A cysteine sits beside a proline in a loop of YrkF, a putative sulfur carrier protein from Bacillus subtilis. That loop and the helices around it form the target site for a nanobody. The structures here are computed, as is every verdict on whether a substitution strengthens, weakens or preserves binding; nothing is measured.

Target sequence: MMKATIVLDAKGLACPMPIVKTKKRMKDLKAGEVLEIHATDKGSTADLEAWAKSTGHEYLGTEAEGEILRHFLRKGGEHSSENASSIPEISLEAFKQKVDSDESLNILDVREIEEYEKAHIPGVVHIPLGEVEKRANELNENDEIYIICHSGRRSEMAARTMKKQGFKKVINVVPGMRDWTGKTE

Starting nanobody, numbered sequentially along the chain: DVQLVESGGGLVQAGGSLRLSCAASGFTYSGDSMYWGRQAPGKGREWVSGIYGSGGTTAYAKSVKGRFTISRDNAKNTLYLQMNNLKPEDTALYYCARLELGEDLRVYWGQGTQVTVSS

Predicted complex (target, then binder):
Amino acid sequence: MMKATIVLDAKGLACPMPIVKTKKRMKDLKAGEVLEIHATDKGSTADLEAWAKSTGHEYLGTEAEGEILRHFLRKGGEHSSENASSIPEISLEAFKQKVDSDESLNILDVREIEEYEKAHIPGVVHIPLGEVEKRANELNENDEIYIICHSGRRSEMAARTMKKQGFKKVINVVPGMRDWTGKTE
Amino acid sequence: DVQLVESGGGLVQAGGSLRLSCAASGFTYSGDSMYWGRQAPGKGREWVSGIYGSGGTTAYAKSVKGRFTISRDNAKNTLYLQMNNLKPEDTALYYCARLELGEDLRVYWGQGTQVTVSS
Repeated sequence: MMKATIVLDAKGLACPMPIVKTKKRMKDLKAGEVLEIHATDKGSTADLEAWAKSTGHEYLGTEAEGEILRHFLRKGGEHSSENASSIPEISLEAFKQKVDSDESLNILDVREIEEYEKAHIPGVVHIPLGEVEKRANELNENDEIYIICHSGRRSEMAARTMKKQGFKKVINVVPGMRDWTGKTE
Repeated sequence: DVQLVESGGGLVQAGGSLRLSCAASGFTYSGDSMYWGRQAPGKGREWVSGIYGSGGTTAYAKSVKGRFTISRDNAKNTLYLQMNNLKPEDTALYYCARLELGEDLRVYWGQGTQVTVSS
């Protein structure tokens, strides 16, 4: 039996409005926590499953209760937040101090190109998350690499992918560009 | 200030095809989630299809799967719906919607384009 941390009421809302509410509520959850969404739009199962897949959340299933669909989504990456302990993290404040004092840092920005082009830390390597598996060989696996995204979730996923490919010193910057107050170009 | 304008609707015989377009003006992200919905006369809105994120994940309502194909052209800032093997029950006002990438929770809606399928 799945136990949700938070229950979200999206009954009576047509797609994509259940997604909008889900996206907002996910900000309040920690990685690995479960959100239960109650919806009545028959399309919400396919919509939420596809959205979760595209954004790195885990679709756990749907239980029908009459006309009400109870969707269960787990916030986060591959399985649960428990695996996050295997990827070192650095706080944004500590990371900013390093950037301000040392221009030789190896920084990987895994956001989408539009996010990157709008503003990014000078000197970073840019590889969108969806391309990391194919393009990680552009980086030296023996280097200490700081990975940043918008909020820390995509960068954690990228770090896990790179670790599986033999990268030994990958560090997730959490939170990411959402709260970044340093230099950008 | 994003505006969405649908086009490509019209009258078509059962078994025919149409391609709907939804052109966006203003700044948009290639990673926005985009949707087609429809509303038949006297009925509520029905989700038809969605395309999600920059990777292009797609999903379809059971009633249209195998017949309809959602796609987008980011260079033209345009969302498409290719509709094949149309049936009278596909008759509806078709509208697009766009959920903005990022922390904004804005949803933009088009005004719709009418599709009428004659038997």

At the outset, the binder's Tyr35, Trp47 and Trp109 cover the target loop around Cys15 and Pro16. Its CDR2 loop sets Tyr52 against target Asp47, Ala50 and Trp51, while CDR3 runs along the helix bearing target Val20, Lys23, Lys24 and Lys27. Each variant is built on and compared with the working design, the best so far, and only improvements are carried forward.

## Variant 1: Tyr35 and Thr57

Tyr35→Ile + Thr57→Met likely disfavors complex formation slightly. Ile35 touches target Cys15 where the tyrosine lay on Pro16, and Met57 settles on target Ala50. The binder shifts, losing contacts with target Ile19, Ala46 and Trp51, which may outweigh those gains.

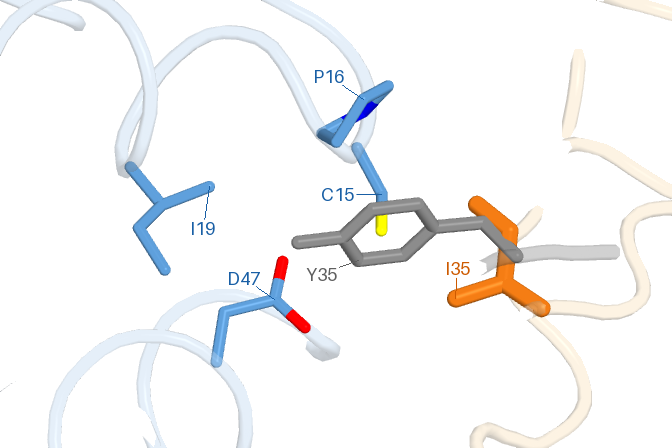
Tyr35→Ile near target Cys15 and Pro16, with the old side chain gray, the new one orange and target residues blue. Only one of the repeated predictions is pictured each time, with dashes for its possible hydrogen bonds; the description keeps to bonds found in a majority of the models.

## Variant 2: Gly31 and Glu103

Our calculations indicate that Gly31→Tyr + Glu103→Asp is neutral toward complex formation. Tyr31 reaches target Leu129 and Arg154 where glycine had no steady partner, and Asp103 keeps the backbone hydrogen bond to target Lys27. Binder Tyr52 loses some packing, perhaps cancelling the benefit.

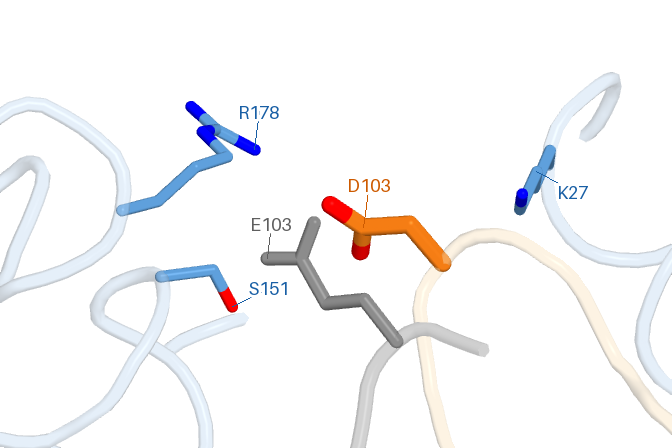
Glu103→Asp with target Lys27, Ser151 and Arg178, the old binder overlaid on the new pose.

## Variant 3: Leu99 and Leu101

Once Leu99→Trp + Leu101→Arg is in the sequence, predicted affinity is about unchanged. Leu99 lay on target Ile19 and Val20; the larger tryptophan spans Pro16, Ile19 and Trp51. Position 101 leaves target Glu115 for Glu112 and the Ala50 backbone. Trp99 also gains a hydrogen bond to target Asp47 as binder Tyr52 loses its own, possibly an even trade.

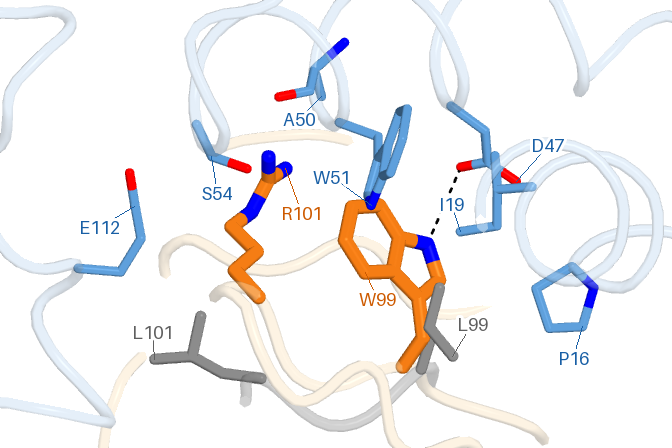
Leu99→Trp + Leu101→Arg with target Pro16, Asp47, Trp51 and Glu112.

## Variant 4: Phe27 and Gly102

Honestly, the Phe27→Asp + Gly102→Glu variant looks like a wash in the model. Position 27 gives up only a glancing contact with target Lys118. Glu102 adds a salt bridge to target Arg153, but CDR3 loses a hydrogen bond to target Lys23 and its packing against Val20.

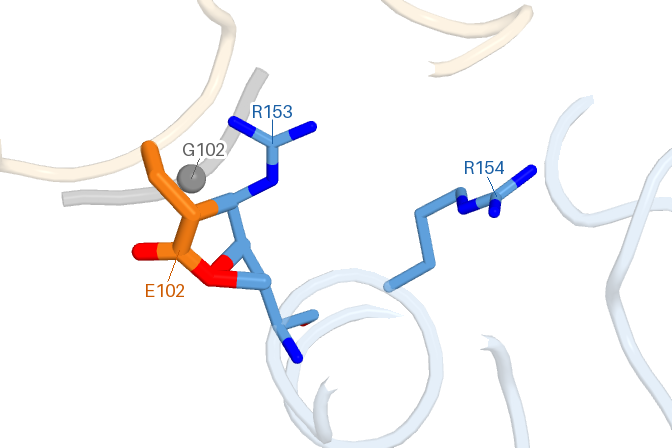
Gly102→Glu with target Arg153 and Arg154.

## Variant 5: Phe27 and Gly53

Phe27→Gln + Gly53→Leu likely leaves complex formation unaffected. Both positions only brush the target, before and after. As the binder moves, CDR1 picks up contacts while CDR3 sheds others.

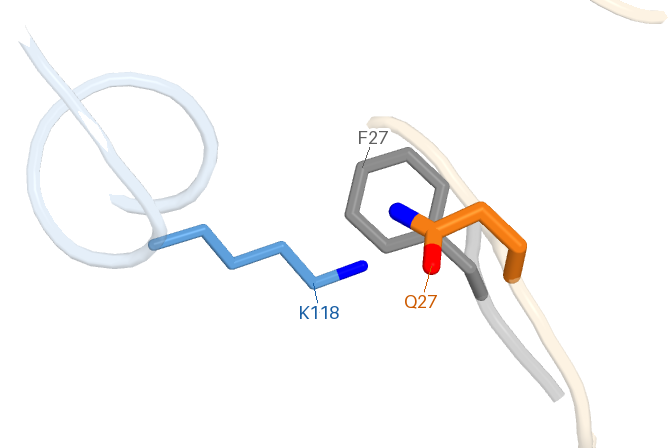
Phe27→Gln with target Lys118.

## Variant 6: Tyr35 and Glu103

Our calculations indicate that Tyr35→Phe + Glu103→Gln disfavors complex formation. The pair removes a hydroxyl from the ring on target Pro16 and a negative charge near target Lys27. Either could matter, but the modelled complex is too uncertain to say.

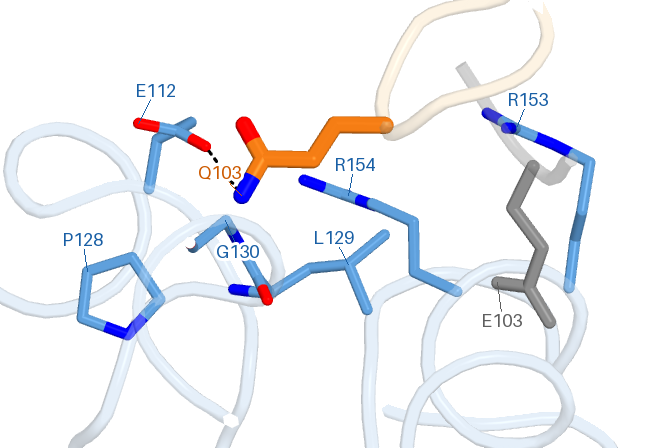
Glu103→Gln with target Glu112, Leu129 and Arg153.

## Variant 7: Glu103 and Leu105

With Glu103→Asp + Leu105→Phe in place, affinity is expected to stay about the same. Phe105 keeps leucine's contacts with target Lys23 and Lys24 and extends to Lys27, which Asp103 now only grazes. The long hydrocarbon stems of lysines can accommodate a ring.

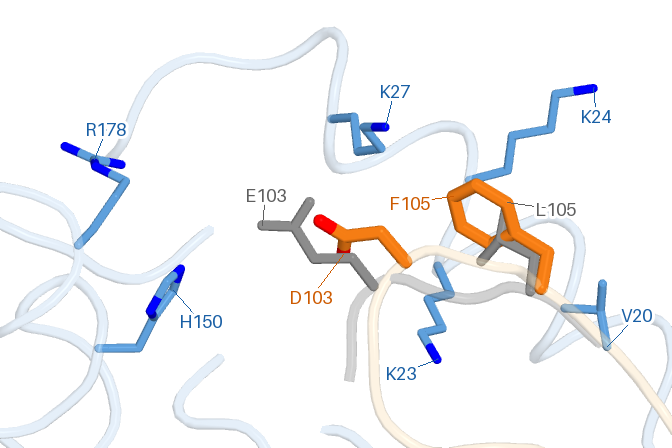
Glu103→Asp + Leu105→Phe with target Lys23, Lys24 and Lys27.

## Variant 8: Glu103 and Leu105

The Glu103→Ser + Leu105→Gln variant looks like a draw in the predictions. Polar but uncharged, Gln105 still rests on target Lys23 and Lys24. In a shifted pose, Ser103 trades target Lys27 for Ala84 and a hydrogen bond to Glu89.

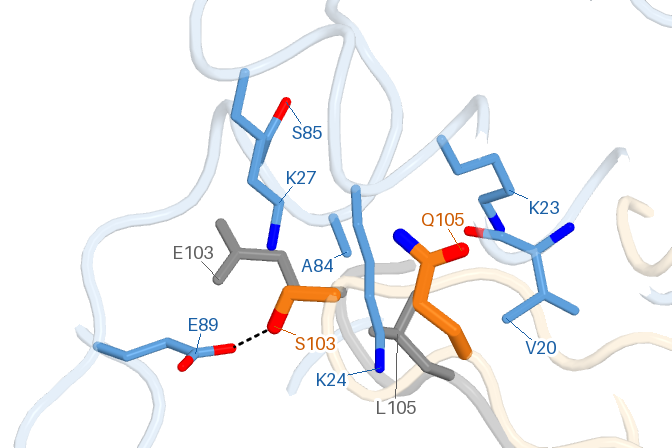
Glu103→Ser + Leu105→Gln with target Lys23, Lys24, Ala84 and Glu89.

## Variant 9: Glu103 and Leu105

Glu103→Asp + Leu105→Arg likely disfavors complex formation. No reliable pose emerges, but this variant differs from the neutral variant 7 only at position 105, which points to the arginine. Its positive charge is plausibly repelled by target Lys23 and Lys24, where leucine sat.

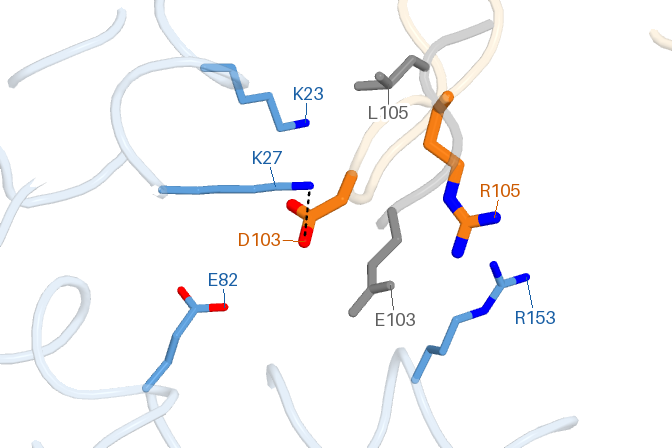
Glu103→Asp + Leu105→Arg with target Lys23, Lys27, Glu82 and Arg153.

## Variant 10: Ser33 and Val107

By our calculations, Ser33→Val + Val107→Leu is neutral toward binding. Position 33 skims target Trp51 either way, while position 107 moves from target Val20 to Pro16. New contacts with target Arg153 and Met157 may offset lost hydrogen bonds to Lys23.

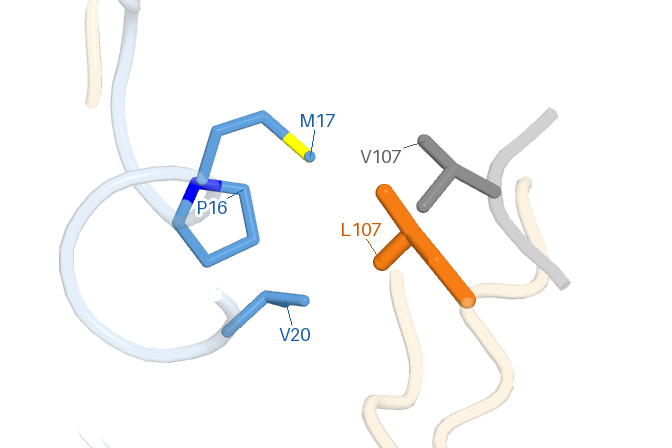
Val107→Leu with target Pro16, Met17 and Val20.

## Variant 11: Ser30 and Tyr35

Once Ser30→Asn + Tyr35→Met is in the sequence, predicted affinity is lower. Ser30 hydrogen-bonded to target Glu114, and Tyr35 lay on target Pro16. Flexible methionine may be a poor stand-in for a flat ring against proline, though there is no dependable pose to check.

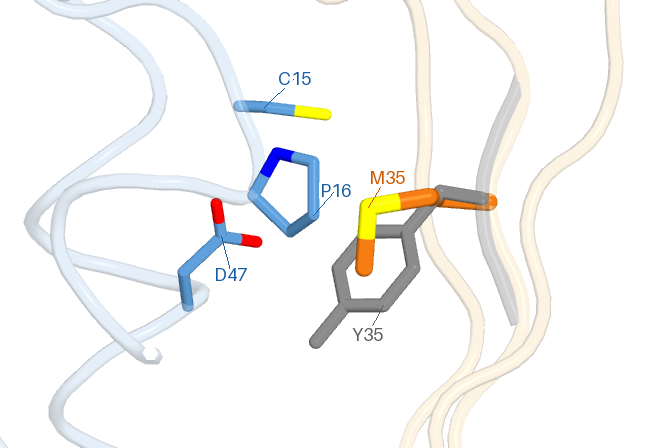
Tyr35→Met with target Cys15, Pro16 and Asp47.

## Variant 12: Tyr52 and Ala59

Honestly, the Tyr52→Arg + Ala59→Trp variant looks like a big step backward in the model, which cannot place it with confidence. Arginine may fail to reproduce tyrosine's fit against target Asp47, Ala50 and Trp51. Tryptophan may also be too bulky where alanine met target Ala46.

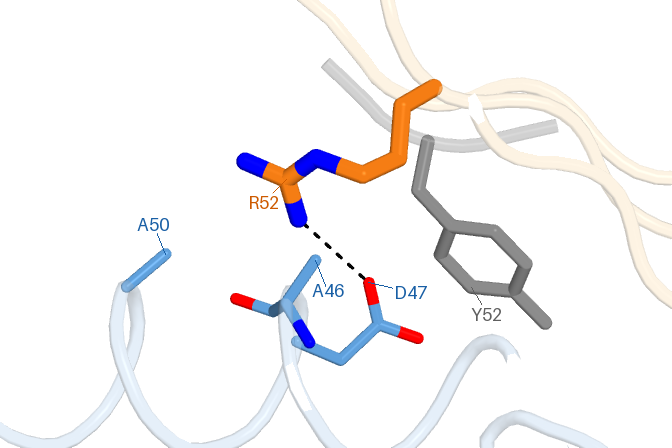
Tyr52→Arg with target Ala46, Asp47 and Ala50.

## Variant 13: Tyr52 and Glu103

Tyr52→Asn + Glu103→Asn likely disfavors complex formation strongly. The pose is uncertain, but asparagine seems too short to both hydrogen-bond to target Asp47 and cover Trp51 as tyrosine did. The binder's acid near target Lys27 disappears too.

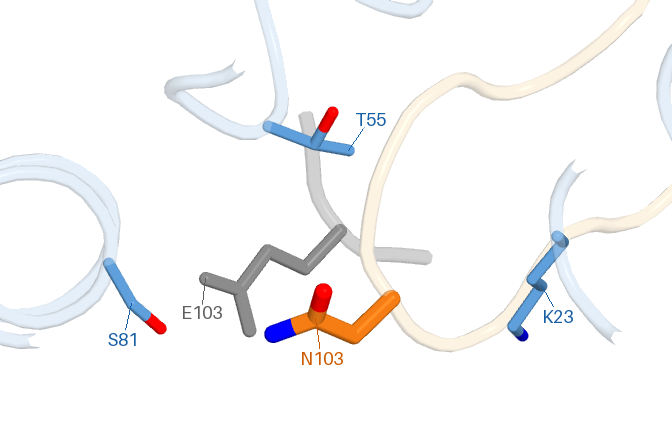
Glu103→Asn with target Lys23, Thr55 and Ser81.

## Variant 14: Glu100 and Glu103

Our calculations indicate that Glu100→Asp + Glu103→Asp makes little difference to binding. The glutamates made backbone hydrogen bonds to target Lys23 and Lys27, whereas the shorter acids form salt bridges with target Arg153 and Arg178. Lost packing on target Ile19 and Val20 may be the price.

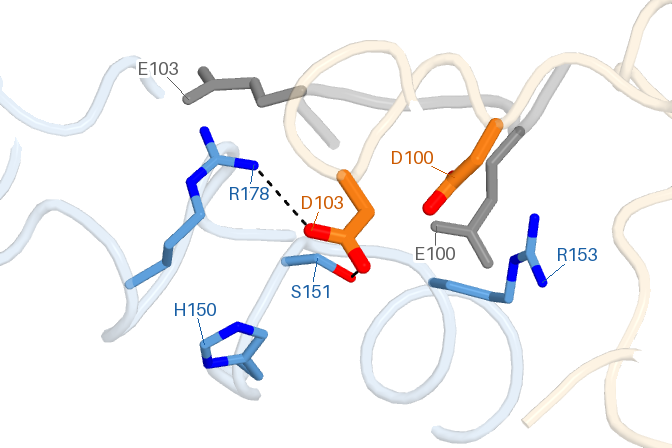
Glu100→Asp + Glu103→Asp with target Ser151, Arg153 and Arg178.

## Variant 15: Tyr35 and Tyr52

With Tyr35→Met + Tyr52→Thr in place, computed affinity is far lower, and no trustworthy pose is found. The rings that covered target Pro16 and the Asp47 helix are both gone. This fits the other losses at these positions and suggests that the tyrosines anchor the binder.

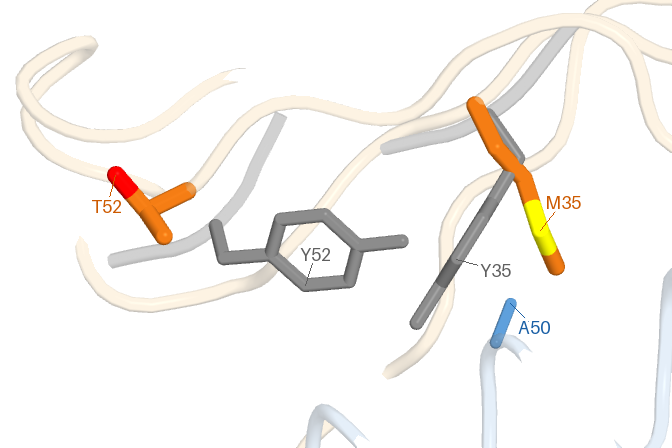
Tyr35→Met + Tyr52→Thr with target Ala50.

## Variant 16: Thr57 and Glu103

The Thr57→Ile + Glu103→Asp variant looks like an improvement in the predictions, and it becomes the working design. Threonine hardly reached target Ala50, but the more hydrophobic isoleucine lies against the target's Ala50, Lys53 and Ser54. Asp103 swaps a backbone hydrogen bond for a salt bridge with target Lys27. Earlier pairs containing Asp103 brought no gain, which hints at a role for Ile57, but neither substitution is tested alone.

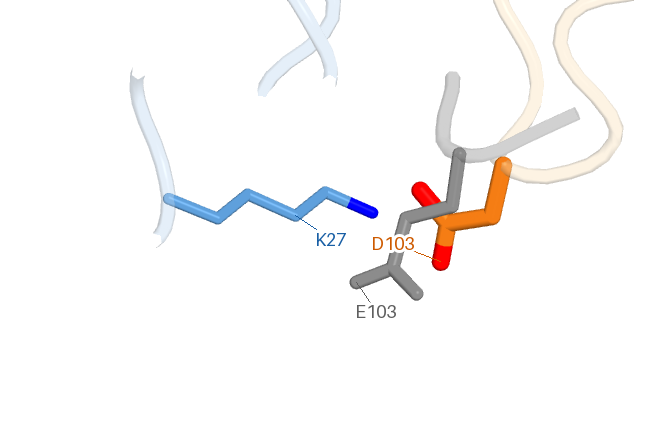
Glu103→Asp with target Lys27.

## Variant 17: Gly102 and Leu105

Gly102→Thr + Leu105→Pro likely favors complex formation, and both substitutions join the working design. Local contacts do not explain why: position 102 grazes target Lys23 before and after, and proline keeps leucine's place on target Lys23 and Lys24. Removing a glycine and adding a proline may stiffen CDR3. The pose also shifts, bringing binder Val107 onto target Pro16.

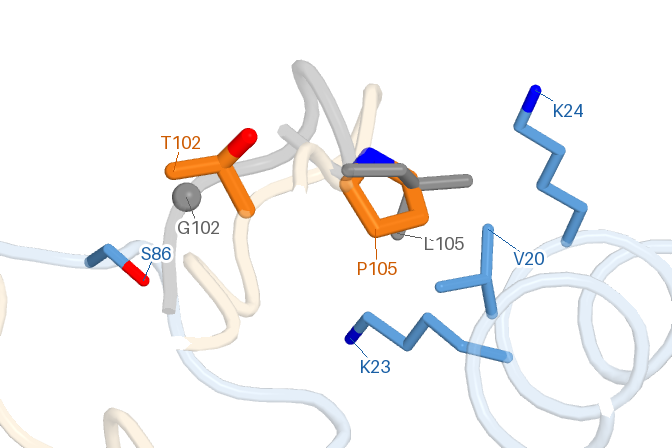
Gly102→Thr + Leu105→Pro with target Val20, Lys23 and Lys24.

## Variant 18: Gly31 and Ser54

Our calculations indicate that Gly31→Tyr + Ser54→Gly slightly favors complex formation, so both are kept. Tyr31 lies against target Leu129 and Arg154, where glycine had no steady contact, and binder Ser30 gains hydrogen bonds to target Glu112. Binder position 54 has no stable partner before or after. Tyr31 was also in the neutral variant 2, so any benefit from it may depend on context.

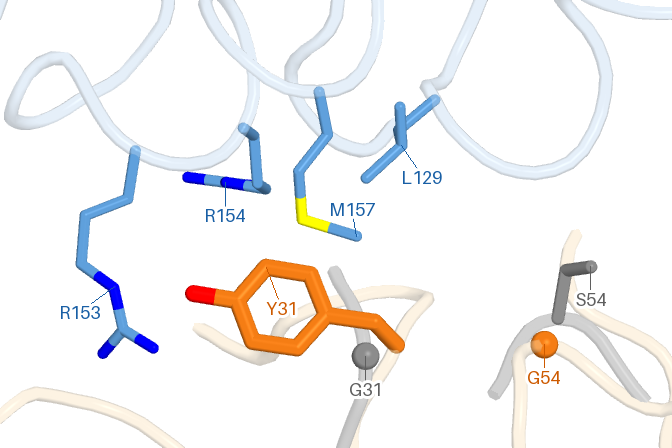
Gly31→Tyr + Ser54→Gly with target Leu129, Arg153, Arg154 and Met157.

## What YrkF wants from a binder

The best design carries Gly31→Tyr + Ser54→Gly + Thr57→Ile + Gly102→Thr + Glu103→Asp + Leu105→Pro. It is predicted to bind far better than the starting nanobody, with moderate confidence in the modelled interface.

Final sequence: DVQLVESGGGLVQAGGSLRLSCAASGFTYSYDSMYWGRQAPGKGREWVSGIYGGGGITAYAKSVKGRFTISRDNAKNTLYLQMNNLKPEDTALYYCARLELTDDPRVYWGQGTQVTVSS

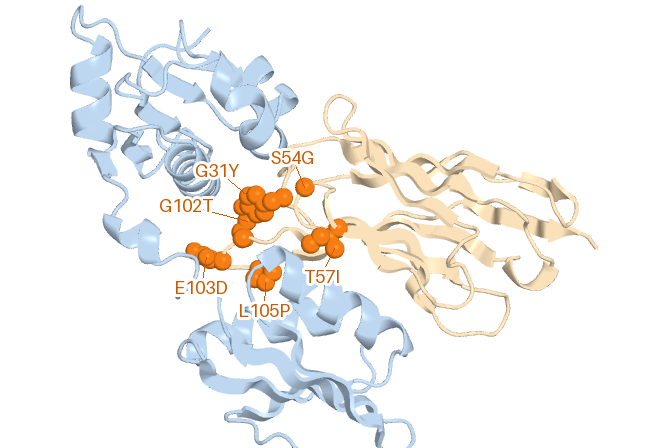
The final complex, with the target pale blue, the binder pale orange and side chains that differ from the start as orange spheres.

The predictions favor an aromatic core. Binder Tyr35 covers target Pro16, binder Tyr52 covers target Ala50 and Trp51, and in the final model both hydrogen-bond to target Asp47. The framework's Trp47 and Trp109, never varied, complete the packing around the cysteine loop.

Around that core, the favored combination has a branched hydrophobic side chain at binder position 57 and a ring at 31 against target Leu129 and Arg154. In CDR3 it pairs Thr102 with Pro105 and places a short acid at 103, which ends up holding target Lys27 through its backbone and Arg153 through a salt bridge. These substitutions arrived in pairs, so their individual shares are unknown.

The predictions argue against replacing Tyr35 or Tyr52, since every variant that does so fares worse, and against a positive charge at 105 beside the target's lysines. They also give little reward for new contacts at the rim when established ones are lost in exchange.